Fitting a helical minibinder to excinuclease ABC subunit A

A protein surface made of β-strands poses an awkward chemical problem: a partner must displace water from polar and nonpolar groups alike, and recover that cost through a close fit. This site on excinuclease ABC subunit A from Gammaproteobacteria mixed serine and threonine with alanine, valine and phenylalanine, while nearby loops carried charges of both signs.

The target sequence was: MKLTQLFASLMVAGALTACAQNGADMKKAMEMKSSEPTFETAAYFCDVKGKKNQVVSATYTFVNGKADSATVTINRQVVGHEMKLDSTYQDGVRFVEGNKVWSLDNGFAASTVGTTAAVMFTDNNKILAKNCTNAK

The starting design, a minibinder of 89 residues, was: SAADETPEERAAYLREIRLLLKDIRELIRQTNKSPKARASKKYQSAVAEVEALREKVAREGASQESMLKFLKIHALLSELLYRAKKAAQ

Predicted structure:
Amino acid sequence: MKLTQLFASLMVAGALTACAQNGADMKKAMEMKSSEPTFETAAYFCDVKGKKNQVVSATYTFVNGKADSATVTINRQVVGHEMKLDSTYQDGVRFVEGNKVWSLDNGFAASTVGTTAAVMFTDNNKILAKNCTNAK
Amino acid sequence: SAADETPEERAAYLREIRLLLKDIRELIRQTNKSPKARASKKYQSAVAEVEALREKVAREGASQESMLKFLKIHALLSELLYRAKKAAQ
């Protein structure tokens, strides 16, 4: 009985499967066909309070492949929580929570979360973060 | 790359990672109080990634890349906990 060789083969197949499973895009694509929300996170370097290259993060939810919400942090502090997509906005993509707005460039979608630049985060028209580029 | 970063930059990234890990540990503790939330595959994968990244930083030192990965995990865990608390209300 050579079950130890099967374990070694499974460990190799597990490594190959881990390489395939380390393709986060493949797992995320499979989840996009569910009514359950999927999550995509992005990090940005923005200008904040006159300082360049400040770190901002966003967690986006997608439902049925369509953007639904964004939660945005500046310096580890949540500044916007489950901000909703504004379907009336036509000059790009923006998420809104009351007087707070998180604006993204044109072309923002589930497939482009990691490459679409952000424009700014405003609160009551006061700019809290601007000139955001994706952090790789 | 980590190879291009100064010792001062690496120290700053390590400090930020430590602050992120403090927050992440609290997020995990709170999320574990919800049986449904802690059973979530998204949550369990995020926790496993935290442990893997912590070990990588211990071996290789801090970098901008590792700091950004912790930041993204912190963002995800914050959202998952928020949703768990909202569902419990």
């Amino acid at each position: 009985m050579k079950l130890t060789q099967l374990f070694a083969s499974l460990m190799v197949a597990g490594a190959l499967t881990a390489c395939a499973q380390n393709g986060a895009d493949m797992k995320k694509a499979m989840e996009m066909k569910s009514s359950e929300p999927t999550f995509e996170t992005a990090a940005y370097f923005c200008d904040v309070k006159g300082k360049k290259n400040q770190v901002v993060s966003a967690t986006y939810t997608f439902v049925n492949g369509k953007a639904d919400s964004a939660t945005v942090t500046i310096n580890r502090q949540v500044v916007g929580h489950e901000m909703k997509l504004d379907s009336t906005y036509q000059d790009g993509v923006r998420f809104v929570e009351g007087n707070k707005v998180w604006s993204l460039d044109n072309g923002f979608a589930a497939s482009t979360v990691g490459t679409t630049a952000a424009v700014m985060f405003t609160d009551n028209n006061k700019i809290l973060a601007k000139n955001c580029t994706n952090a790789k | 790359s980590a190879a291009d970063e100064t010792p001062e930059e690496r120290a700053a990234y390590l400090r930020e990672i430590r602050l992120l890990l403090k927050d992440i540990r609290e997020l995990i503790r709170q999320t574990n109080k919800s049986p449904k939330a802690r059973a979530s595959k998204k949550y369990q994968s995020a926790v496993a990634e935290v442990e893997a990244l912590r070990e990588k930083v211990a071996r290789e030192g801090a970098s901008q890349e590792s700091m950004l990965k912790f930041l993204k995990i912190h963002a995800l865990l914050s959202e998952l906990l928020y949703r768990a608390k909202k569902a419990a209300q």

All structures and effects on binding described here were computed, and none was measured in a laboratory. In the starting model, binder helix 4 lay across the strands and helix 1 met a target loop. Each variant was made from the best design so far and compared with it. Residues belong to the binder unless marked as the target's.

The first variant carried A75→N in helix 4, where alanine had hydrogen-bonded through its backbone to target T59. Predicted affinity was far higher, and this became the best design so far. The asparagine bonded to the backbone of target S57, T59 and T71 and to the side chains of target S57, T59 and T73, while resting against target S57 and A58. An amide both donates and accepts hydrogen bonds, which probably let it satisfy polar groups that a methyl could not. Elsewhere, M67, H74 and E79 gained packing against target V55, R76 and T71, respectively.

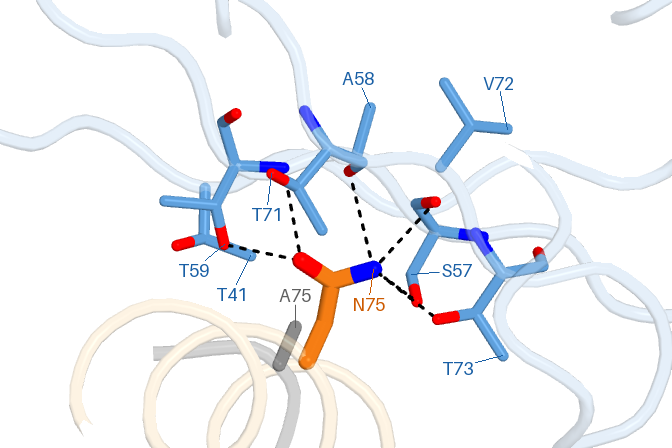
A75→N is shown with the old side chain in gray, the new one in orange and target residues, including S57, T59, T71 and T73, in blue. Each close-up shows one of several predicted models, with close polar atoms joined by dashes; the text follows the consensus of the predictions, so the two can differ.

Next came P35→A/L71→V/H74→K/E79→T. P35 in helix 2 had no persistent target contact. In helix 4, L71 touched target V55 and S57, H74 met target R76, and E79 lay against target F39, T59, T71 and E82. The combination was predicted to be highly detrimental to binding and was dropped. The binder could not be placed reliably on the target, and no single replacement could be blamed.

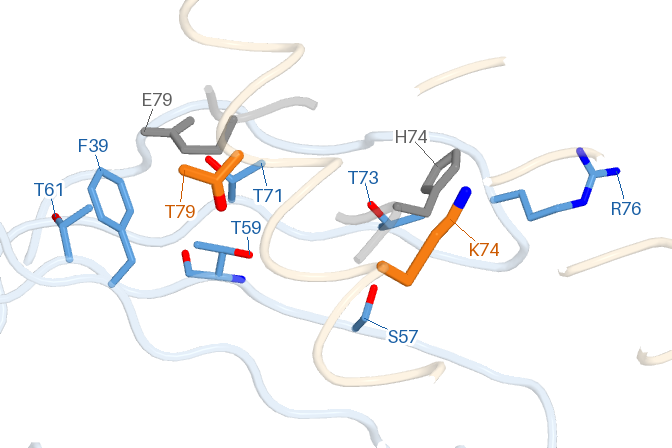
E79→T and H74→K are laid onto the earlier pose beside target F39, T59, T71 and R76.

L76→S changed a helix 4 leucine that leaned on target F39 and made a backbone hydrogen bond to target T59. The computed verdict was strongly destabilizing for binding, so leucine stayed. No dependable bound arrangement emerged. Serine is short and polar, and probably could not cover the phenylalanine ring as leucine had.

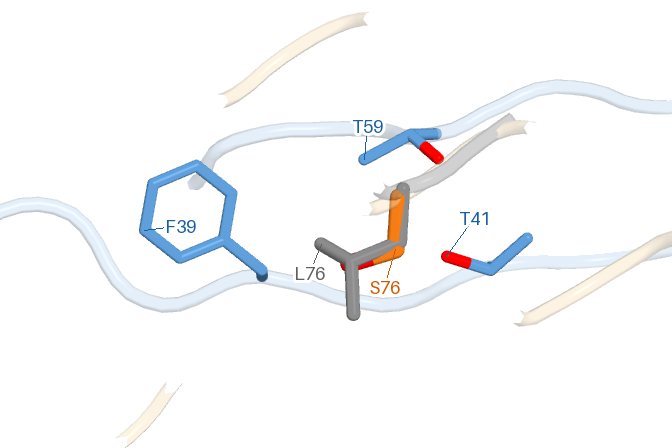
L76→S is overlaid on the earlier pose with target F39, T41 and T59.

In helix 3, K42→V replaced a lysine that also touched target F39. The binder was expected to be neither tighter nor looser, and lysine was retained. Valine met the same ring, suggesting that this contact did not depend on a positive charge.

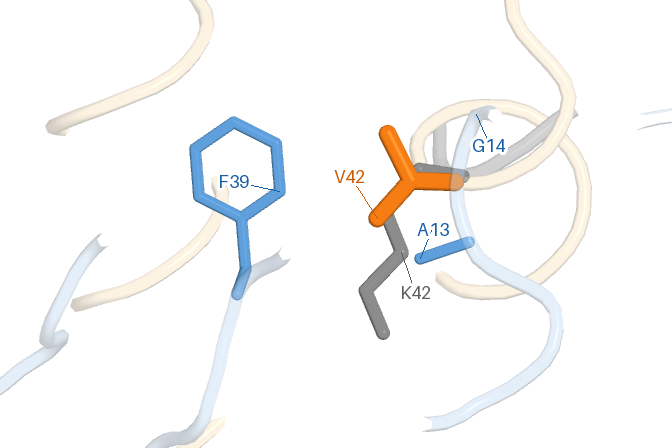
K42→V is shown with target A13, G14 and F39.

Q64→N/M67→V/H74→Q/L80→R altered helix 4 residues that touched target F45, V55, R76 and F39, respectively. Predicted affinity was far lower, and the variant was set aside. Its placement was too uncertain to reveal new contacts. Putting a charge in place of the nonpolar L80 may have hurt, as may shortening the other side chains, but these effects could not be separated.

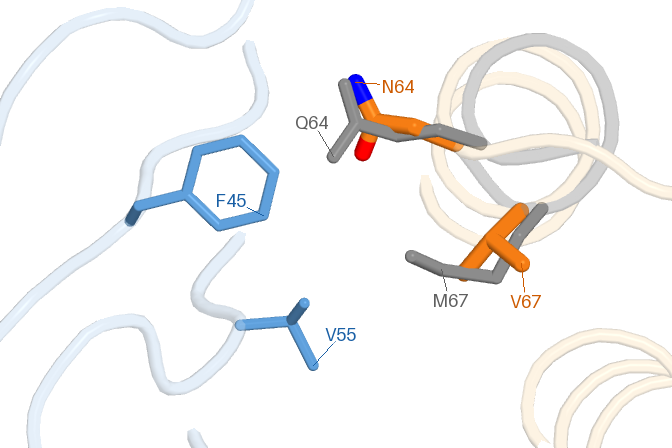
Q64→N and M67→V are laid onto the earlier pose near target F45 and V55.

L80→W changed only that leucine beside target F39. It was predicted to be very harmful to binding and was not kept. The model found no convincing way to dock the variant. Tryptophan is hydrophobic too, so the likelier difficulty was fitting its large, rigid rings into a space that had suited leucine.

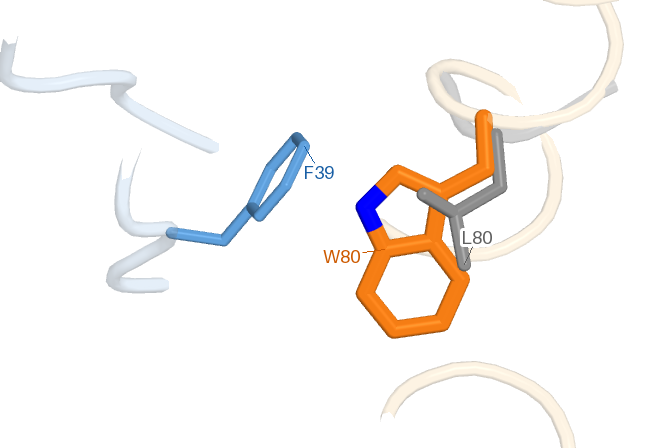
L80→W is superimposed on the earlier pose next to target F39.

The next variant was A37→V/N75→D/L76→R/Y82→W. A37 in helix 2 had no lasting target contact, N75 held the hydrogen-bond network, L76 touched target F39, and Y82 in helix 4 met target H81 and E82. The modelled effect on binding was strongly destabilizing, and the best design so far stood.

The binder shifted. D75 kept only a hydrogen bond to target S57, and R76 merely grazed target F39 and T41. W82 retained the tyrosine's neighbours, and V37 still lacked a steady partner. L19, K42 and M67 lost their packing, although K42 gained a hydrogen bond to the backbone of target P37 and R83 gained one to target S69. Aspartate lacks the amide's donor group and is costly to bury, a plausible cause, though the charge at position 76 could also have contributed.

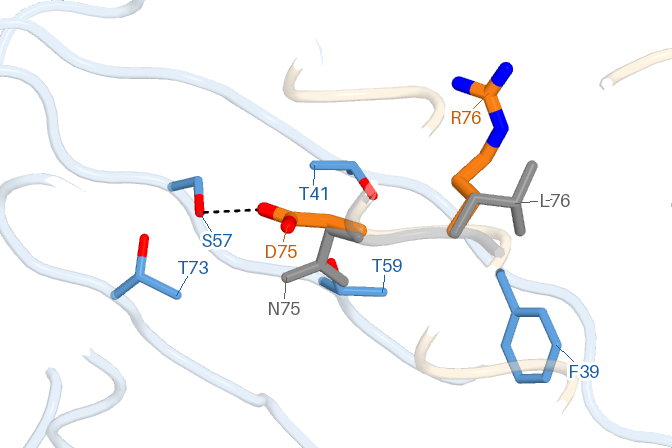
N75→D and L76→R are shown with target F39, T41, S57 and T59, with the old binder laid onto the new pose.

L19→E/K42→I/L76→T/R83→M involved L19 in helix 1, which touched target R76, and residues surrounding target F39. Of these, R83 in helix 4 also formed a salt bridge with target E82. The set was predicted to make a much looser binder and was discarded. No reliable complex was obtained. Poorer coverage of target F39 and loss of the salt bridge were both possible reasons.

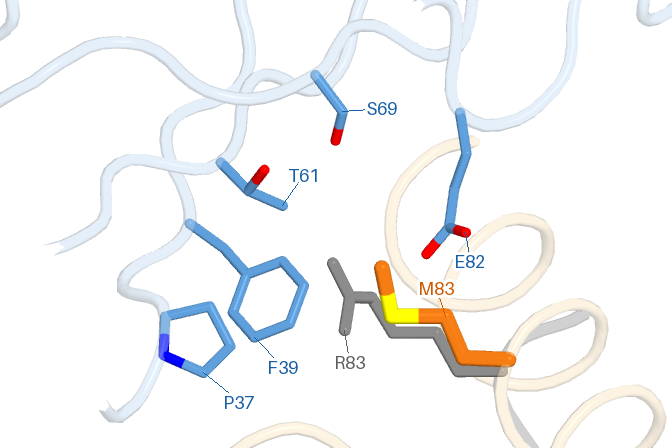
R83→M is laid onto the earlier pose among target P37, F39, T61 and E82.

In L19→F/H74→R/E79→N/L80→Y, the original L19 and H74 touched target R76, while E79 and L80 touched target F39. Computed affinity was far lower, so none of these was carried forward. The binding geometry was unresolved. R74 might have repelled target R76, and Y80 might have been too bulky, as suspected for tryptophan.

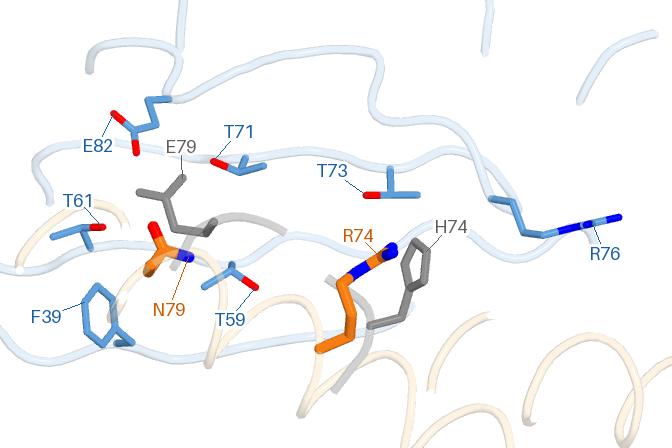
E79→N and H74→R are shown with target F39, T59, T71, R76 and E82.

E79→G removed a side chain that contacted target F39 and T59, hydrogen-bonded to target T71 and sat close to the like charge of target E82. The replacement was predicted to be severely detrimental to binding, and glutamate stayed. The model gave no trustworthy placement. Any relief of repulsion was probably outweighed by lost packing and by glycine's tendency to loosen helices.

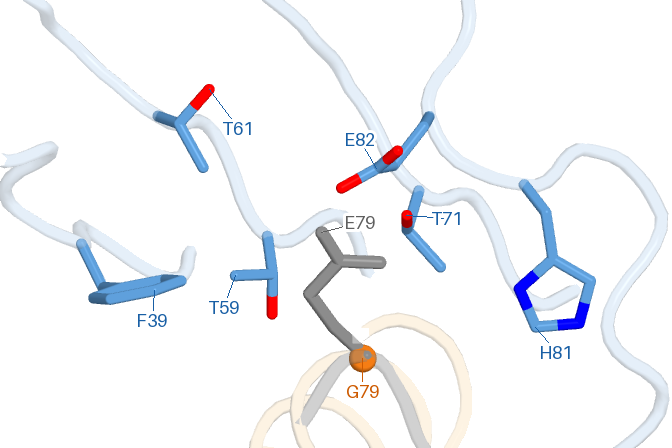
E79→G is overlaid on the earlier pose with target F39, T59, T71 and E82.

L19→F was then tried alone, at the leucine resting against target R76. The computed verdict was destabilizing for binding, and leucine remained. Phenylalanine still touched target R76, so the contacts did not explain the loss.

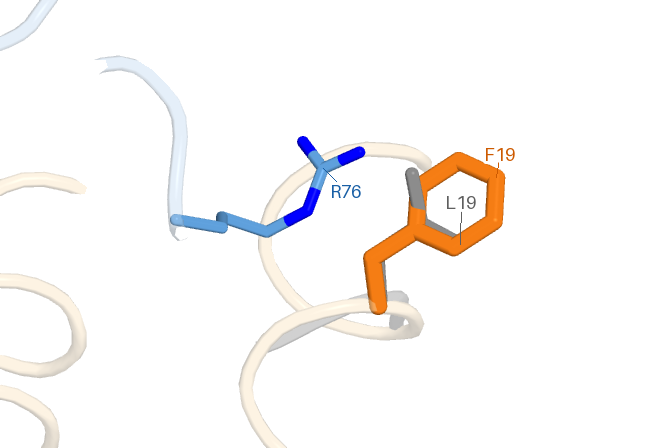
L19→F is shown beside target R76.

L68→I changed a helix 4 leucine lying against target F45 and A135. It was predicted to make a tighter binder, which became the best design so far. Isoleucine kept the same partners, while R83 lost its packing against target E82. The different branching may have fitted this nonpolar patch better, but the contacts offered no clear reason.

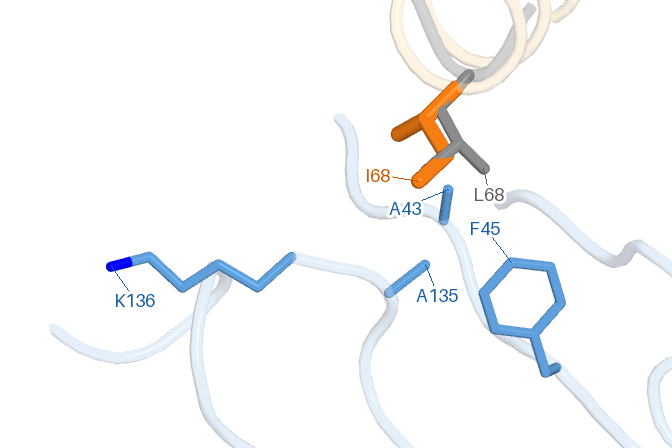
L68→I is shown with target A43, F45, A135 and K136.

N75→F replaced the asparagine bonded to target S57, T59, T71 and T73. Predicted affinity was far lower, and asparagine was kept. The binder adopted a different pose, with phenylalanine against target T59 and T71 and the hydrogen bonds at this position gone. Nonpolar bulk apparently could not substitute for matched donors and acceptors.

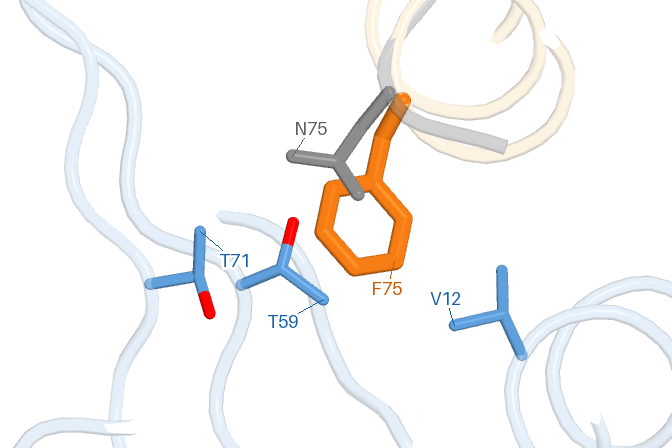
N75→F is shown with target V12, T59 and T71, with the old binder superimposed on the new pose.

L20→Y altered another helix 1 leucine touching target R76. It was predicted to be neutral for binding and was not adopted. Tyrosine preserved the contact, and L71 gained one with target A43. Position 20 seemed to have room for a ring without profiting from it.

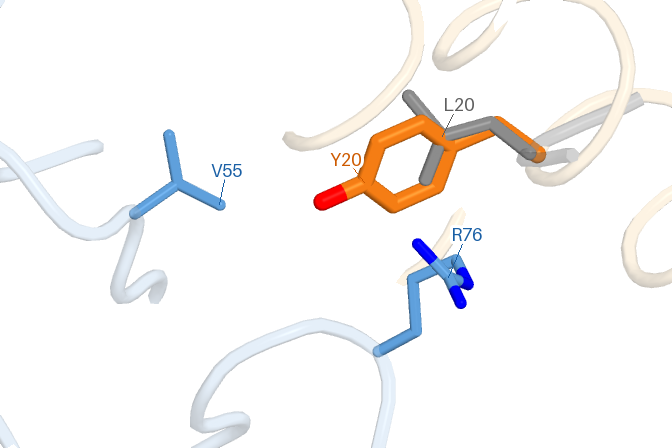
L20→Y is shown with target V55 and R76.

I68→L/L71→V/E79→T/Y82→I restored leucine beside target F45 and A135. It also changed L71, which touched target V55, E79, which met target F39, T59, T71 and E82, and Y82, which met target H81 and E82. The modelled effect was stabilizing for binding, and the whole set was carried into a new best design so far.

L68 and V71 kept their predecessors' partners. T79 still lay against target F39, T59 and T71, without the glutamate's hydrogen bond or its charge near target E82, and I82 touched only target H81. R83 regained packing against target E82, while K86 lost its salt bridge to that residue. Threonine may have relieved repulsion while preserving the packing that glycine could not supply, although no replacement was isolated. L71→V and E79→T had fared badly alongside P35→A/H74→K, which suggested that those companions, or that particular combination, had caused the earlier loss.

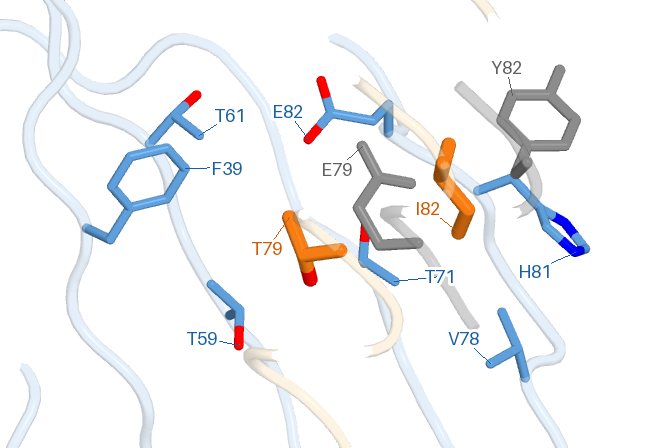
E79→T and Y82→I are shown with target F39, T59, T71, H81 and E82.

L19→F/E49→N/L80→M/K86→M followed. L19 touched target R76, E49 in helix 3 had no regular partner on the target, L80 met target F39, and K86 in helix 4 only brushed target H81 and E82. The binder was expected to be about as tight as before, and the set was not kept. F19 and M80 maintained the old contacts, N49 gained none, M86 settled against target E82, and R83 reached target T61. Flexible methionine seemed acceptable at position 80. Since L19→F alone had been unfavorable, gains and losses may have cancelled.

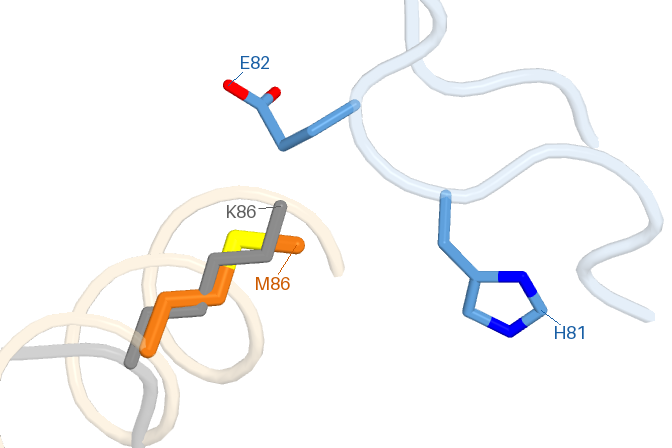
K86→M is shown beside target H81 and E82.

Q64→N shortened the glutamine lying against target F45. Predicted affinity was similar, and glutamine stayed. Asparagine scarcely reached the ring, implying that this contact contributed little.

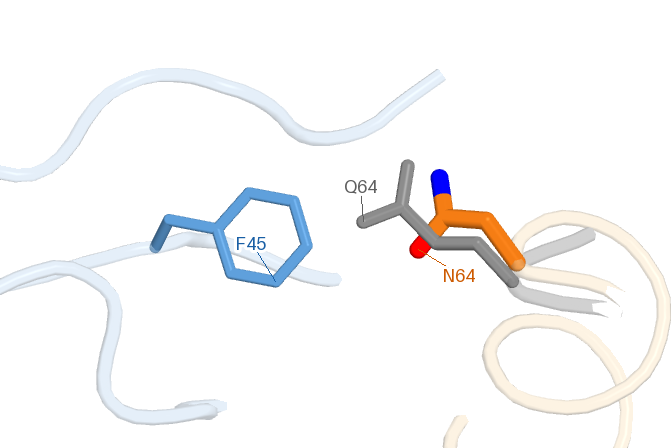
Q64→N is shown next to target F45.

The best design overall carried L71→V/A75→N/E79→T/Y82→I relative to the start. It was predicted to bind far better than the starting design, and its interface was modelled with confidence.

Its sequence was: SAADETPEERAAYLREIRLLLKDIRELIRQTNKSPKARASKKYQSAVAEVEALREKVAREGASQESMLKFVKIHNLLSTLLIRAKKAAQ

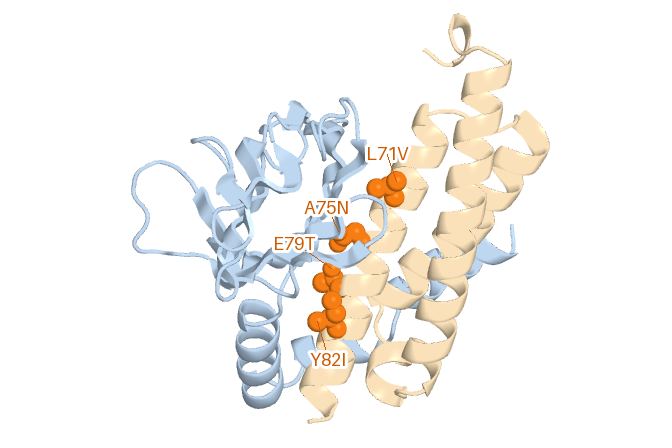
The whole final complex is shown with the target in pale blue, the binder in pale orange and the side chains that differ from the start as orange spheres.

Taken together, the predictions favored a helix anchored to the strands by asparagine at position 75, whose amide matched the polar groups of target S57, T59, T71 and T73. Around target F39 they favored medium-sized nonpolar side chains at positions 76 and 80, and a side chain able to pack at position 79, with uncharged threonine in the best combination. Aliphatic residues at positions 68, 71 and 82 covered target F45, V55 and H81. At the loops, R83 paired with target E82, and E16 paired with target R76, which L19, L20 and H74 also touched. Positions 20, 42 and 64 tolerated the single replacements tried. The predictions argued against phenylalanine at 75, serine at 76, glycine at 79, tryptophan at 80 and, less strongly, phenylalanine at 19. Charges at 75, 76 and 80 also looked best avoided, although that evidence came only from combined replacements.